# Designing a minibinder against shikimate kinase

The target is shikimate kinase from Leucobacter luti.

Target sequence: MRLPDRAVVFVGPMAAGKTSLGKRVAKELGVPFVDTDAVFVRQHGQIAEFFTTHGEAEFRRIEAEVIAAELAVPGGRIVALGGGAVLRESTRELLAGHPVVLLMTTQEAVLRTANLARRPLLRDDPEAWGRILAERKPLYDEVADVTYRTDRATKEQLARRVAQWARSFGKKSAPQPGAEAATPPNRSES

Starting binder: MESIDSKLFKKLIRLATEAAKLLAELESMGSGNSSKSPSGSTPEEIAEELKELEEDIKFIVMLIN

In silico complex, binder last:
């Protein structure tokens, strides 16, 4: 069974399930999983504190550096990005070289989630999530190679579908050579 | 005309400022001056308010991150 030969990148809004689904897909494929927000936290401390101390612009600059470093690692992996990572043009340019999965949900599904619905921000302004998505959606659509809704299927069902897509996408984006020898490639030719 | 991200960032700063005030209040009580702040809150009450405020801050960051 063929594995991805480069990072498969997950993008999408907050609450779309990038981390939970990304971990399941990575396990299904037998590849590492990386959450770039977790990498940021390990290297620079808590994101909330960084935002309040240094501001959004500095966060986005460092975020882009973290992402670039993770995407430079060779081999198959699942890499989940923060929801706003696509705001940076240089990040979108890097994503053109990778299989990109957009995970999507709806404002309605977010508001049905009990622990999210009780947050004062969303009780007071239930459309805040949707407005942020509307600003970012053209950028998500720009980078995405495939889109999955996470509000209509179990994470188990979606993980199988995404894993299958990732195996097939690598096959389509790296055409199987009829021009190479009929025997499988091996290291003895290097 | 501010973007939603800019309005949320301003709210984030206001909440962070309030959290810093609560932390300072809690530290002043740990010096042994009083079991209650000037406002009458106990250390446990201040810690609970701080926890809720920090969760709201994290949520805003998750939203705009």
């Amino acid at each position: 069974m063929r594995l991805p030969d480069r990072a498969v990148v997950f993008v999408g809004p907050m609450a779309a399930g990038k981390t939970s689904l990304g971990k399941r897909v990575a396990k299904e494929l037998g590849v590492p999983f990386v959450d770039t927000d977790a990498v940021f936290v390990r290297q620079h401390g808590q994101i909330a504190e960084f935002f309040t101390t240094h501001g959004e612009a500095e966060f986005r600059r460092i975020e882009a550096e973290v992402i670039a470093a993770e995407l430079a690692v060779p081999g198959g992996r699942i890499v989940a990005l923060g929801g706003g990572a696509v705001l940076r043009e240089s990040t979108r340019e890097l994503l053109a070289g990778h299989p990109v999965v957009l995970l999507m949900t709806t404002q309605e599904a977010v508001l049905r989630t009990a622990n999210l619905a009780r947050r004062p921000l969303l009780r007071d302004d239930p459309e805040a999530w949707g407005r942020i998505l509307a600003e970012r959606k053209p950028l998500y659509d720009e980078v995405a190679d495939v889109t999955y809704r996470t509000d209509r299927a179990t994470k188990e069902q979606l993980a199988r579908r995404v894993a299958q897509w990732a195996r097939s996408f690598g096959k389509k984006s790296a055409p199987q050579p009829g021009a190479e020898a009929a025997t499988p490639p091996n290291r003895s030719e290097s | 005309m501010e973007s939603i991200d800019s309005k949320l960032f301003k709210k984030l700063i206001r909440l962070a400022t309030e959290a810093a005030k609560l932390l300072a209040e809690l530290e002043s009580m740990g010096s042994g001056n009083s079991s209650k702040s000037p406002s009458g809150s106990t250390p446990e009450e201040i810690a609970e308010e701080l926890k809720e405020l920090e969760e709201d801050i994290k949520f805003i960051v998750m939203l705009i991150n």

All structures here are models, and every effect on binding is judged by computation from the modelled interface, not measured.

## The two ends of the binder

What do L63M and N65S do at the binder's C-terminus?

Result: They are predicted to stabilize the complex, and this variant becomes the reference, the best design so far, on which further changes are made. M63 keeps the leucine's contacts with target M14, L121, W129 and I132 and also reaches A128. S65 gives up hydrogen bonds to target D37 and G83, keeps the backbone bond to G84 and adds one to R60. Either change could be responsible.

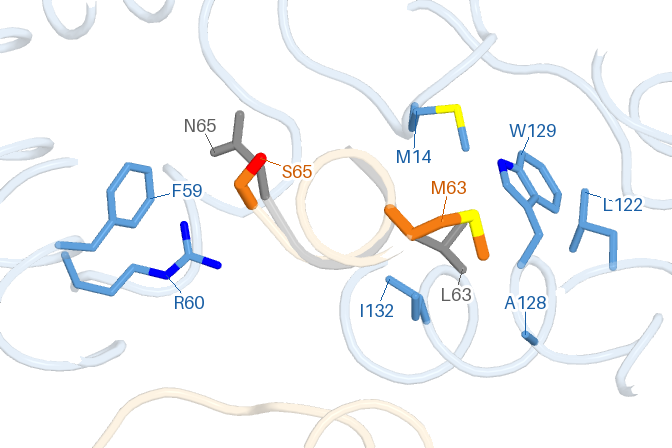
N65S and L63M near target M14, R60, A128 and W129, with old side chains gray, new ones orange and target residues blue. These views use one predicted model apiece and draw its polar contacts as dashes; the discussion ignores those that don't recur across predictions.

What about S3T and I4A, at the start of helix 1?

Result: The pair is expected to help and is carried forward. T3 loses the serine's hydrogen bond to target E135. Whereas I4 lay against target F51 and E56, A4 sits by R131 and I132, its backbone bonded to E135. The smaller side chain may let this end settle differently.

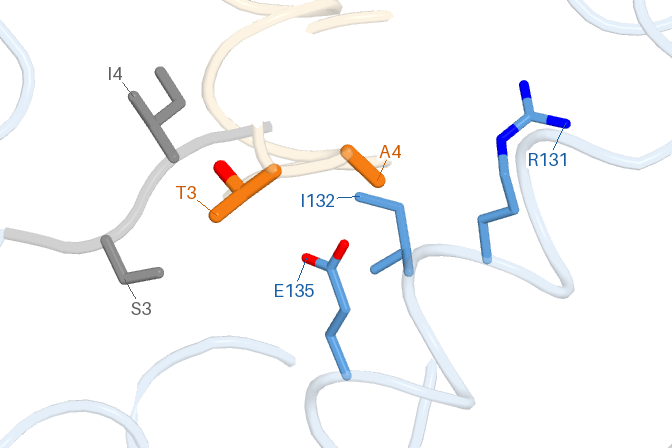
I4A and S3T near target R131, I132 and E135, with the old binder laid onto the new pose.

How does the binder respond to T3E with I60V, in helix 2?

Result: Binding is predicted to diminish, so the reference stays. Before and after, position 3 only grazes target E135, and position 60 grazes L121. However, binder A4 loses its hold on target R131 and I132. Placing a negative charge near E135 may contribute.

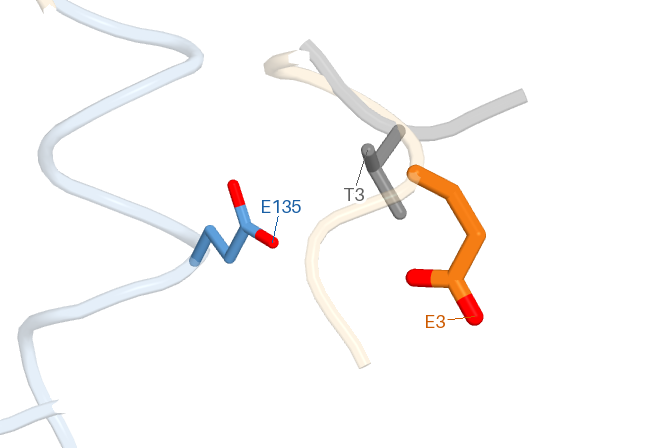
T3E beside target E135.

What happens with D5N and I13M in helix 1?

Result: These changes are predicted to be beneficial and join the reference. D5 formed a salt bridge with target R136 but lay close to the acidic E56 and E135. Uncharged N5 hydrogen-bonds to E56 and R136, and through its backbone to E135, plausibly relieving repulsion. M13 also reaches target T52, where I13 had no stable partner, so the credit may be shared.

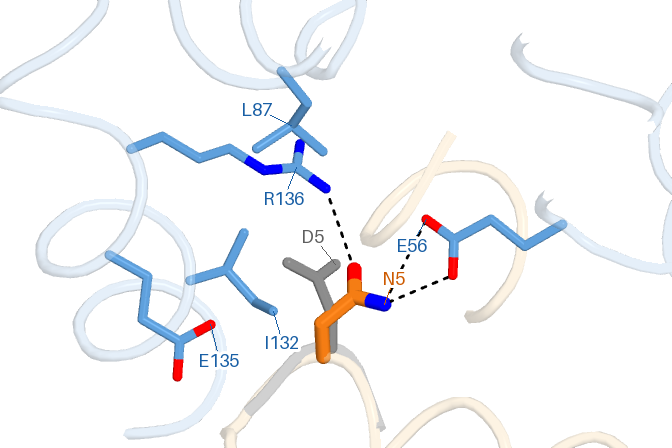
D5N among target E56, E135 and R136.

## The helix faces and the final residue

Is there room for L8Y in helix 1 alongside S65D?

Result: The variant is predicted to destabilize the complex severely and is set aside. In the reference, L8 rests against target L121 and I132, while S65 contacts target F51, F59, R60 and G84. The variant cannot be placed reliably, so its contacts are unknown. Extra bulk at 8 or charge at 65 could be the cause.

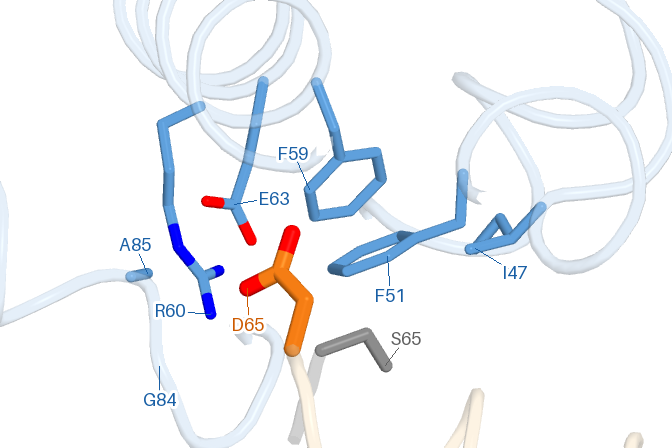
S65D near target F59, R60, E63 and G84, with the variant laid onto the earlier design's pose.

What does M62A do in helix 2?

Result: It is predicted to be neutral, leaving the reference unchanged. M62 leans on target M14, which alanine only brushes. That contact apparently contributes little.

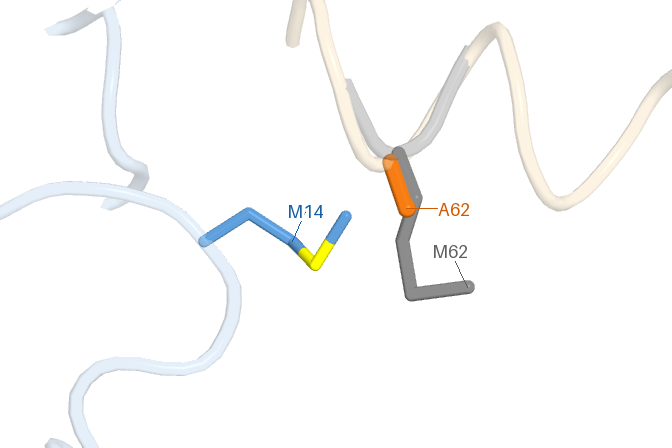
M62A beside target M14.

How does N5Y fare in helix 1?

Result: This variant is expected to be a weaker binder and is dropped. Tyrosine lies against target E56 and preserves the hydrogen bonds to E56 and E135, but loses the one to R136. Binder K11 also leaves target L121. A compact amide seems better suited to linking these charged neighbours.

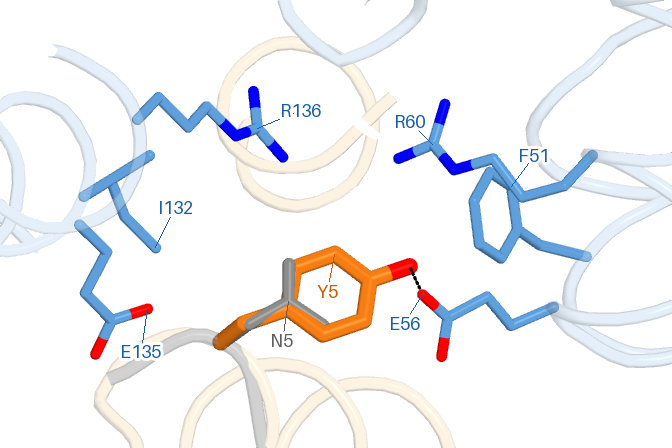
N5Y among target E56, E135 and R136.

What if E55K, in helix 2, accompanies S65D?

Result: Predicted binding falls sharply, and neither change is kept. Again there is no dependable pose. E55 had a backbone hydrogen bond to target R119, and lysine could repel that arginine. Aspartate at 65 is also suspect, since it brings negative charge near target D37 and E63.

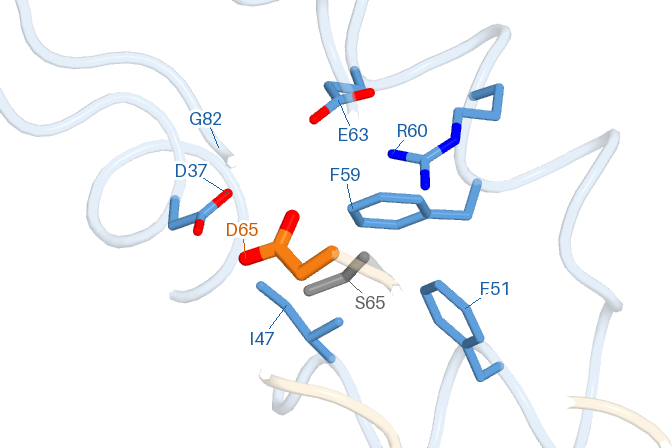
S65D near target D37, R60 and E63.

What follows from L8F and L12R in helix 1?

Result: They are predicted to be strongly deleterious, and the reference stands. F8 retains target L121 and I132 and adds A128. R12 hydrogen-bonds to target T52 and the backbone of A48, but loses the leucine's contact with F51. Trading nonpolar packing for a charged group may be costly, though crowding by F8 is also possible.

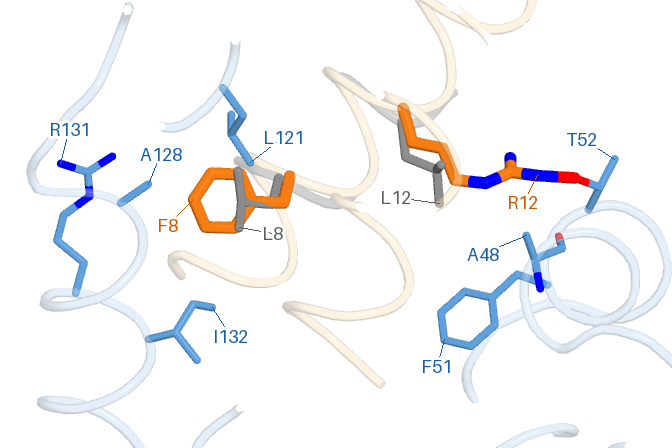
L8F and L12R near target A48, F51, T52, L121, A128 and I132.

Do E52G and K58M in helix 2 make a difference?

Result: They are expected to hurt and are discarded. E52 and K58 only skim target R119 and A48, respectively, and their replacements make no lasting contact. Elsewhere, binder A4, D56 and F59 lose target I132, P120 and L116, in that order. Glycine may loosen the helix, which could explain these scattered losses.

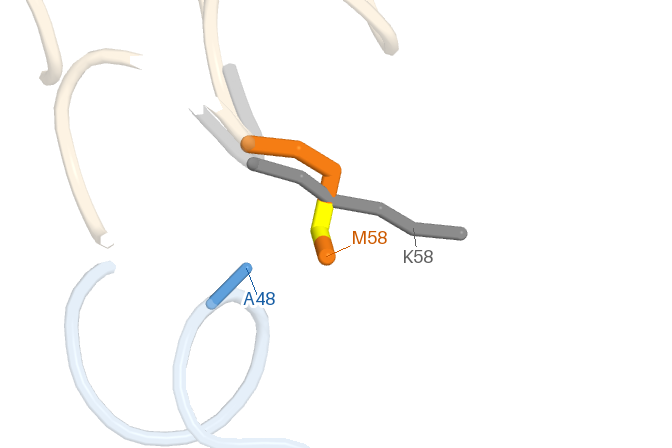
K58M near target A48.

What comes of V61I in helix 2 with S65N?

Result: A much weaker binder is expected, so the reference holds. I61 meets the same target residues as valine: I47, A48 and F51. N65 regains the bonds to target D37 and G83 but loses R60 and F51, while binder N5 loses its backbone bond to E135. A preference for serine at 65 would fit the first variant too, but the larger isoleucine may share the blame.

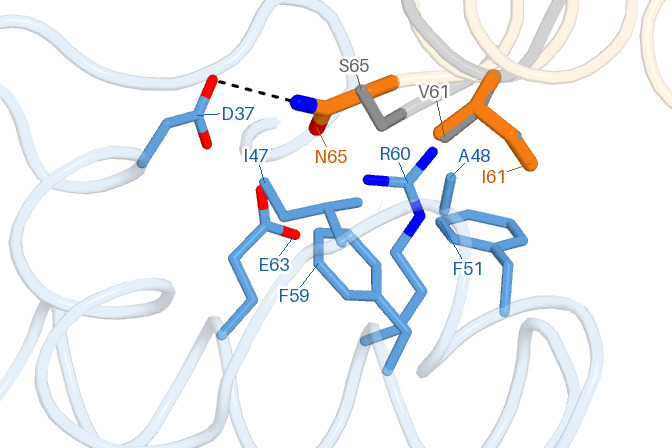
S65N and V61I near target D37, I47, A48, F51 and R60.

## The patch around target F51

How does L12F affect helix 1?

Result: It is predicted to boost binding and enters the reference. F12 keeps target F51 and T52 and extends to A48, so the aromatic ring probably covers this largely nonpolar patch more fully. Elsewhere, binder M63 gains a backbone hydrogen bond to target R136 and S65 reaches I47, while A4 loses I132 and M62 eases away from M14.

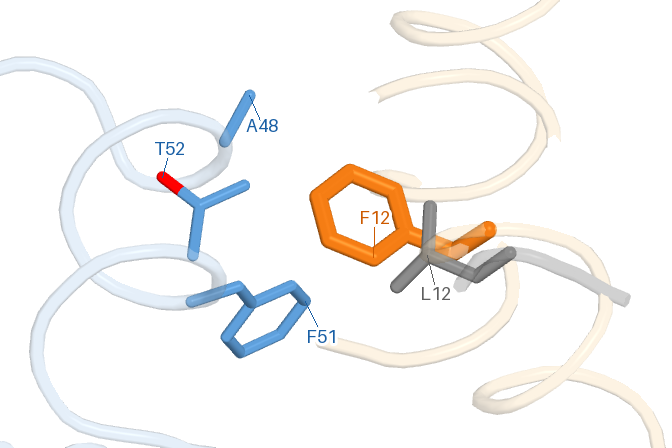
L12F against target A48, F51 and T52.

And V61A, which faces the same patch from helix 2?

Result: The change is predicted to be neutral and is not adopted. Alanine loses target I47 but still meets A48 and F51, which appears to be enough.

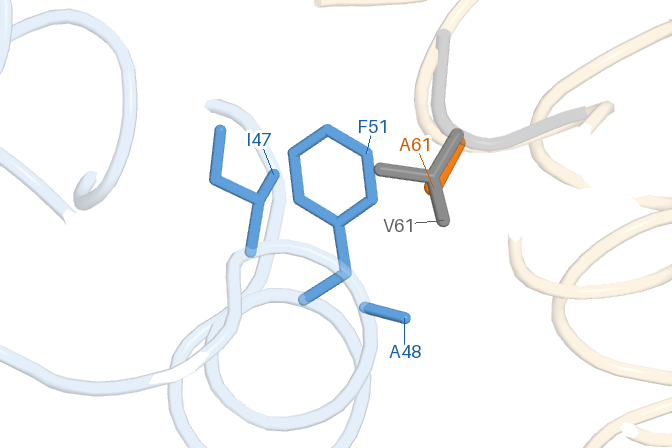
V61A beside target I47, A48 and F51.

## Helix 2 and the chain ends

What is the effect of F59Y with M62A?

Result: Predicted binding is about the same, and the reference remains. Binder F59 contacts target M14, L116, R119, L121 and L122, whereas tyrosine retains only M14 and L122. Binder D56 trades target R119 and P120 for L121, which L8 loses. New contacts, including A62 against M14 and a backbone bond from E55 to R119, may compensate.

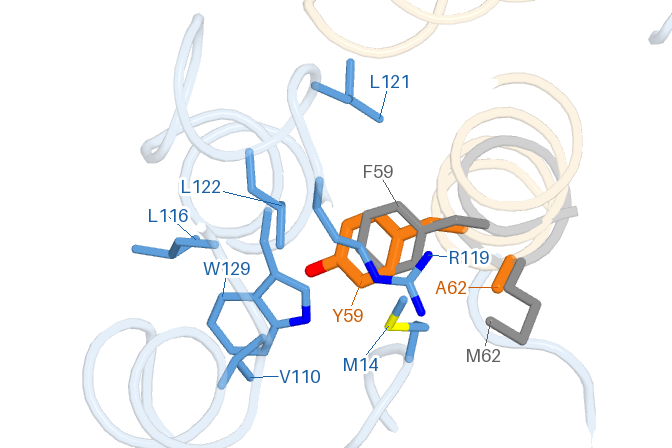
F59Y and M62A near target M14, L116, R119, L121 and L122.

What if V61A and M62A are combined?

Result: Together they are expected to neither help nor hurt, and are not kept. A61 again loses only target I47, and position 62 stays in faint contact with M14. Neither larger side chain seems necessary.

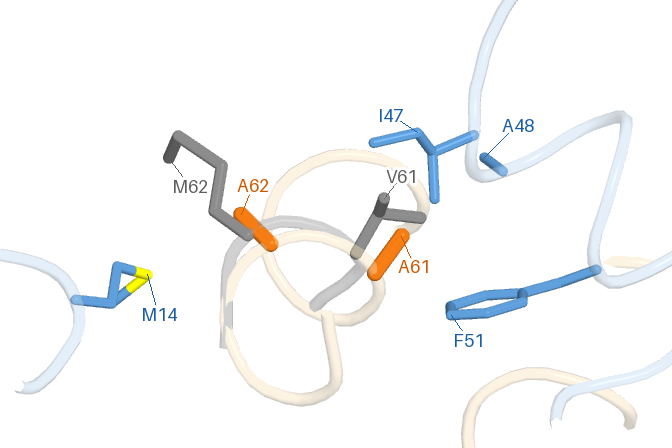
V61A and M62A near target M14, I47, A48 and F51.

How do T3R and S65D behave at opposite ends of the chain?

Result: The complex is predicted to be greatly destabilized, and the reference is retained. T3 had only a glancing contact with target E135, whereas S65 met target I47, F59, R60 and G84. No trustworthy pose emerges. Because this happens with S65D alongside three different changes, aspartate is the likely cause, although it is never tested alone.

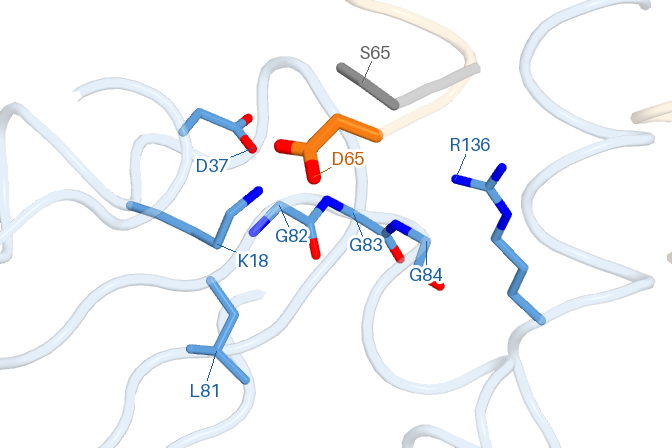
S65D near target D37, G83 and G84, with the variant laid onto the earlier design's pose.

What do E55G and F59Y do to helix 2?

Result: They are predicted to be neutral, so the reference is unchanged. Glycine gives up the salt bridge to target R119, and Y59 again retains only M14 and L122. Binder D56 loses R119 and P120 but gains L121, which L8 loses, while M62 settles against target M14. The salt bridges to R119 appear dispensable in this setting.

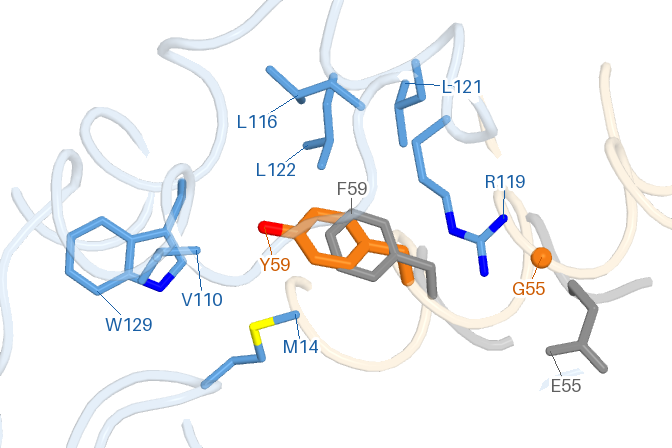
F59Y and E55G near target M14, R119, L121 and L122.

## What the target wants from a binder

The best design carries S3T, I4A, D5N, L12F, I13M, L63M and N65S. It has a confidently modelled interface and is predicted to bind far better than the starting binder.

Final binder: METANSKLFKKFMRLATEAAKLLAELESMGSGNSSKSPSGSTPEEIAEELKELEEDIKFIVMMIS

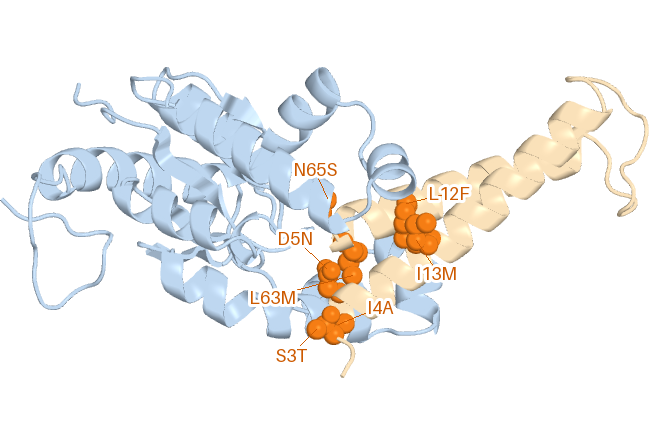
The whole final complex, with the target pale blue, the binder pale orange and side chains that differ from the start as orange spheres.

The predictions favor nonpolar cover for two target surfaces. Binder F9, F12, V61 and I64 gather around target F51, with phenylalanine preferred over leucine at 12. Binder L8, F59 and M63 surround target L121, with the latter two also reaching M14. Position 59 tolerates tyrosine in the combinations tried, and 61 and 62 accept alanine.

Near the chain ends, the predictions favor small, uncharged residues: alanine at 4, asparagine at 5 between target E56 and R136, and serine at 65 by R60 and G84. Each arrived with another change, so its individual share is uncertain.

The predictions argue against tyrosine at 5 and, most consistently, aspartate at 65. On the evidence of paired changes only, they also counsel caution with glutamate at 3, aromatic rings at 8, arginine at 12, glycine at 52, and isoleucine at 61 combined with asparagine at 65.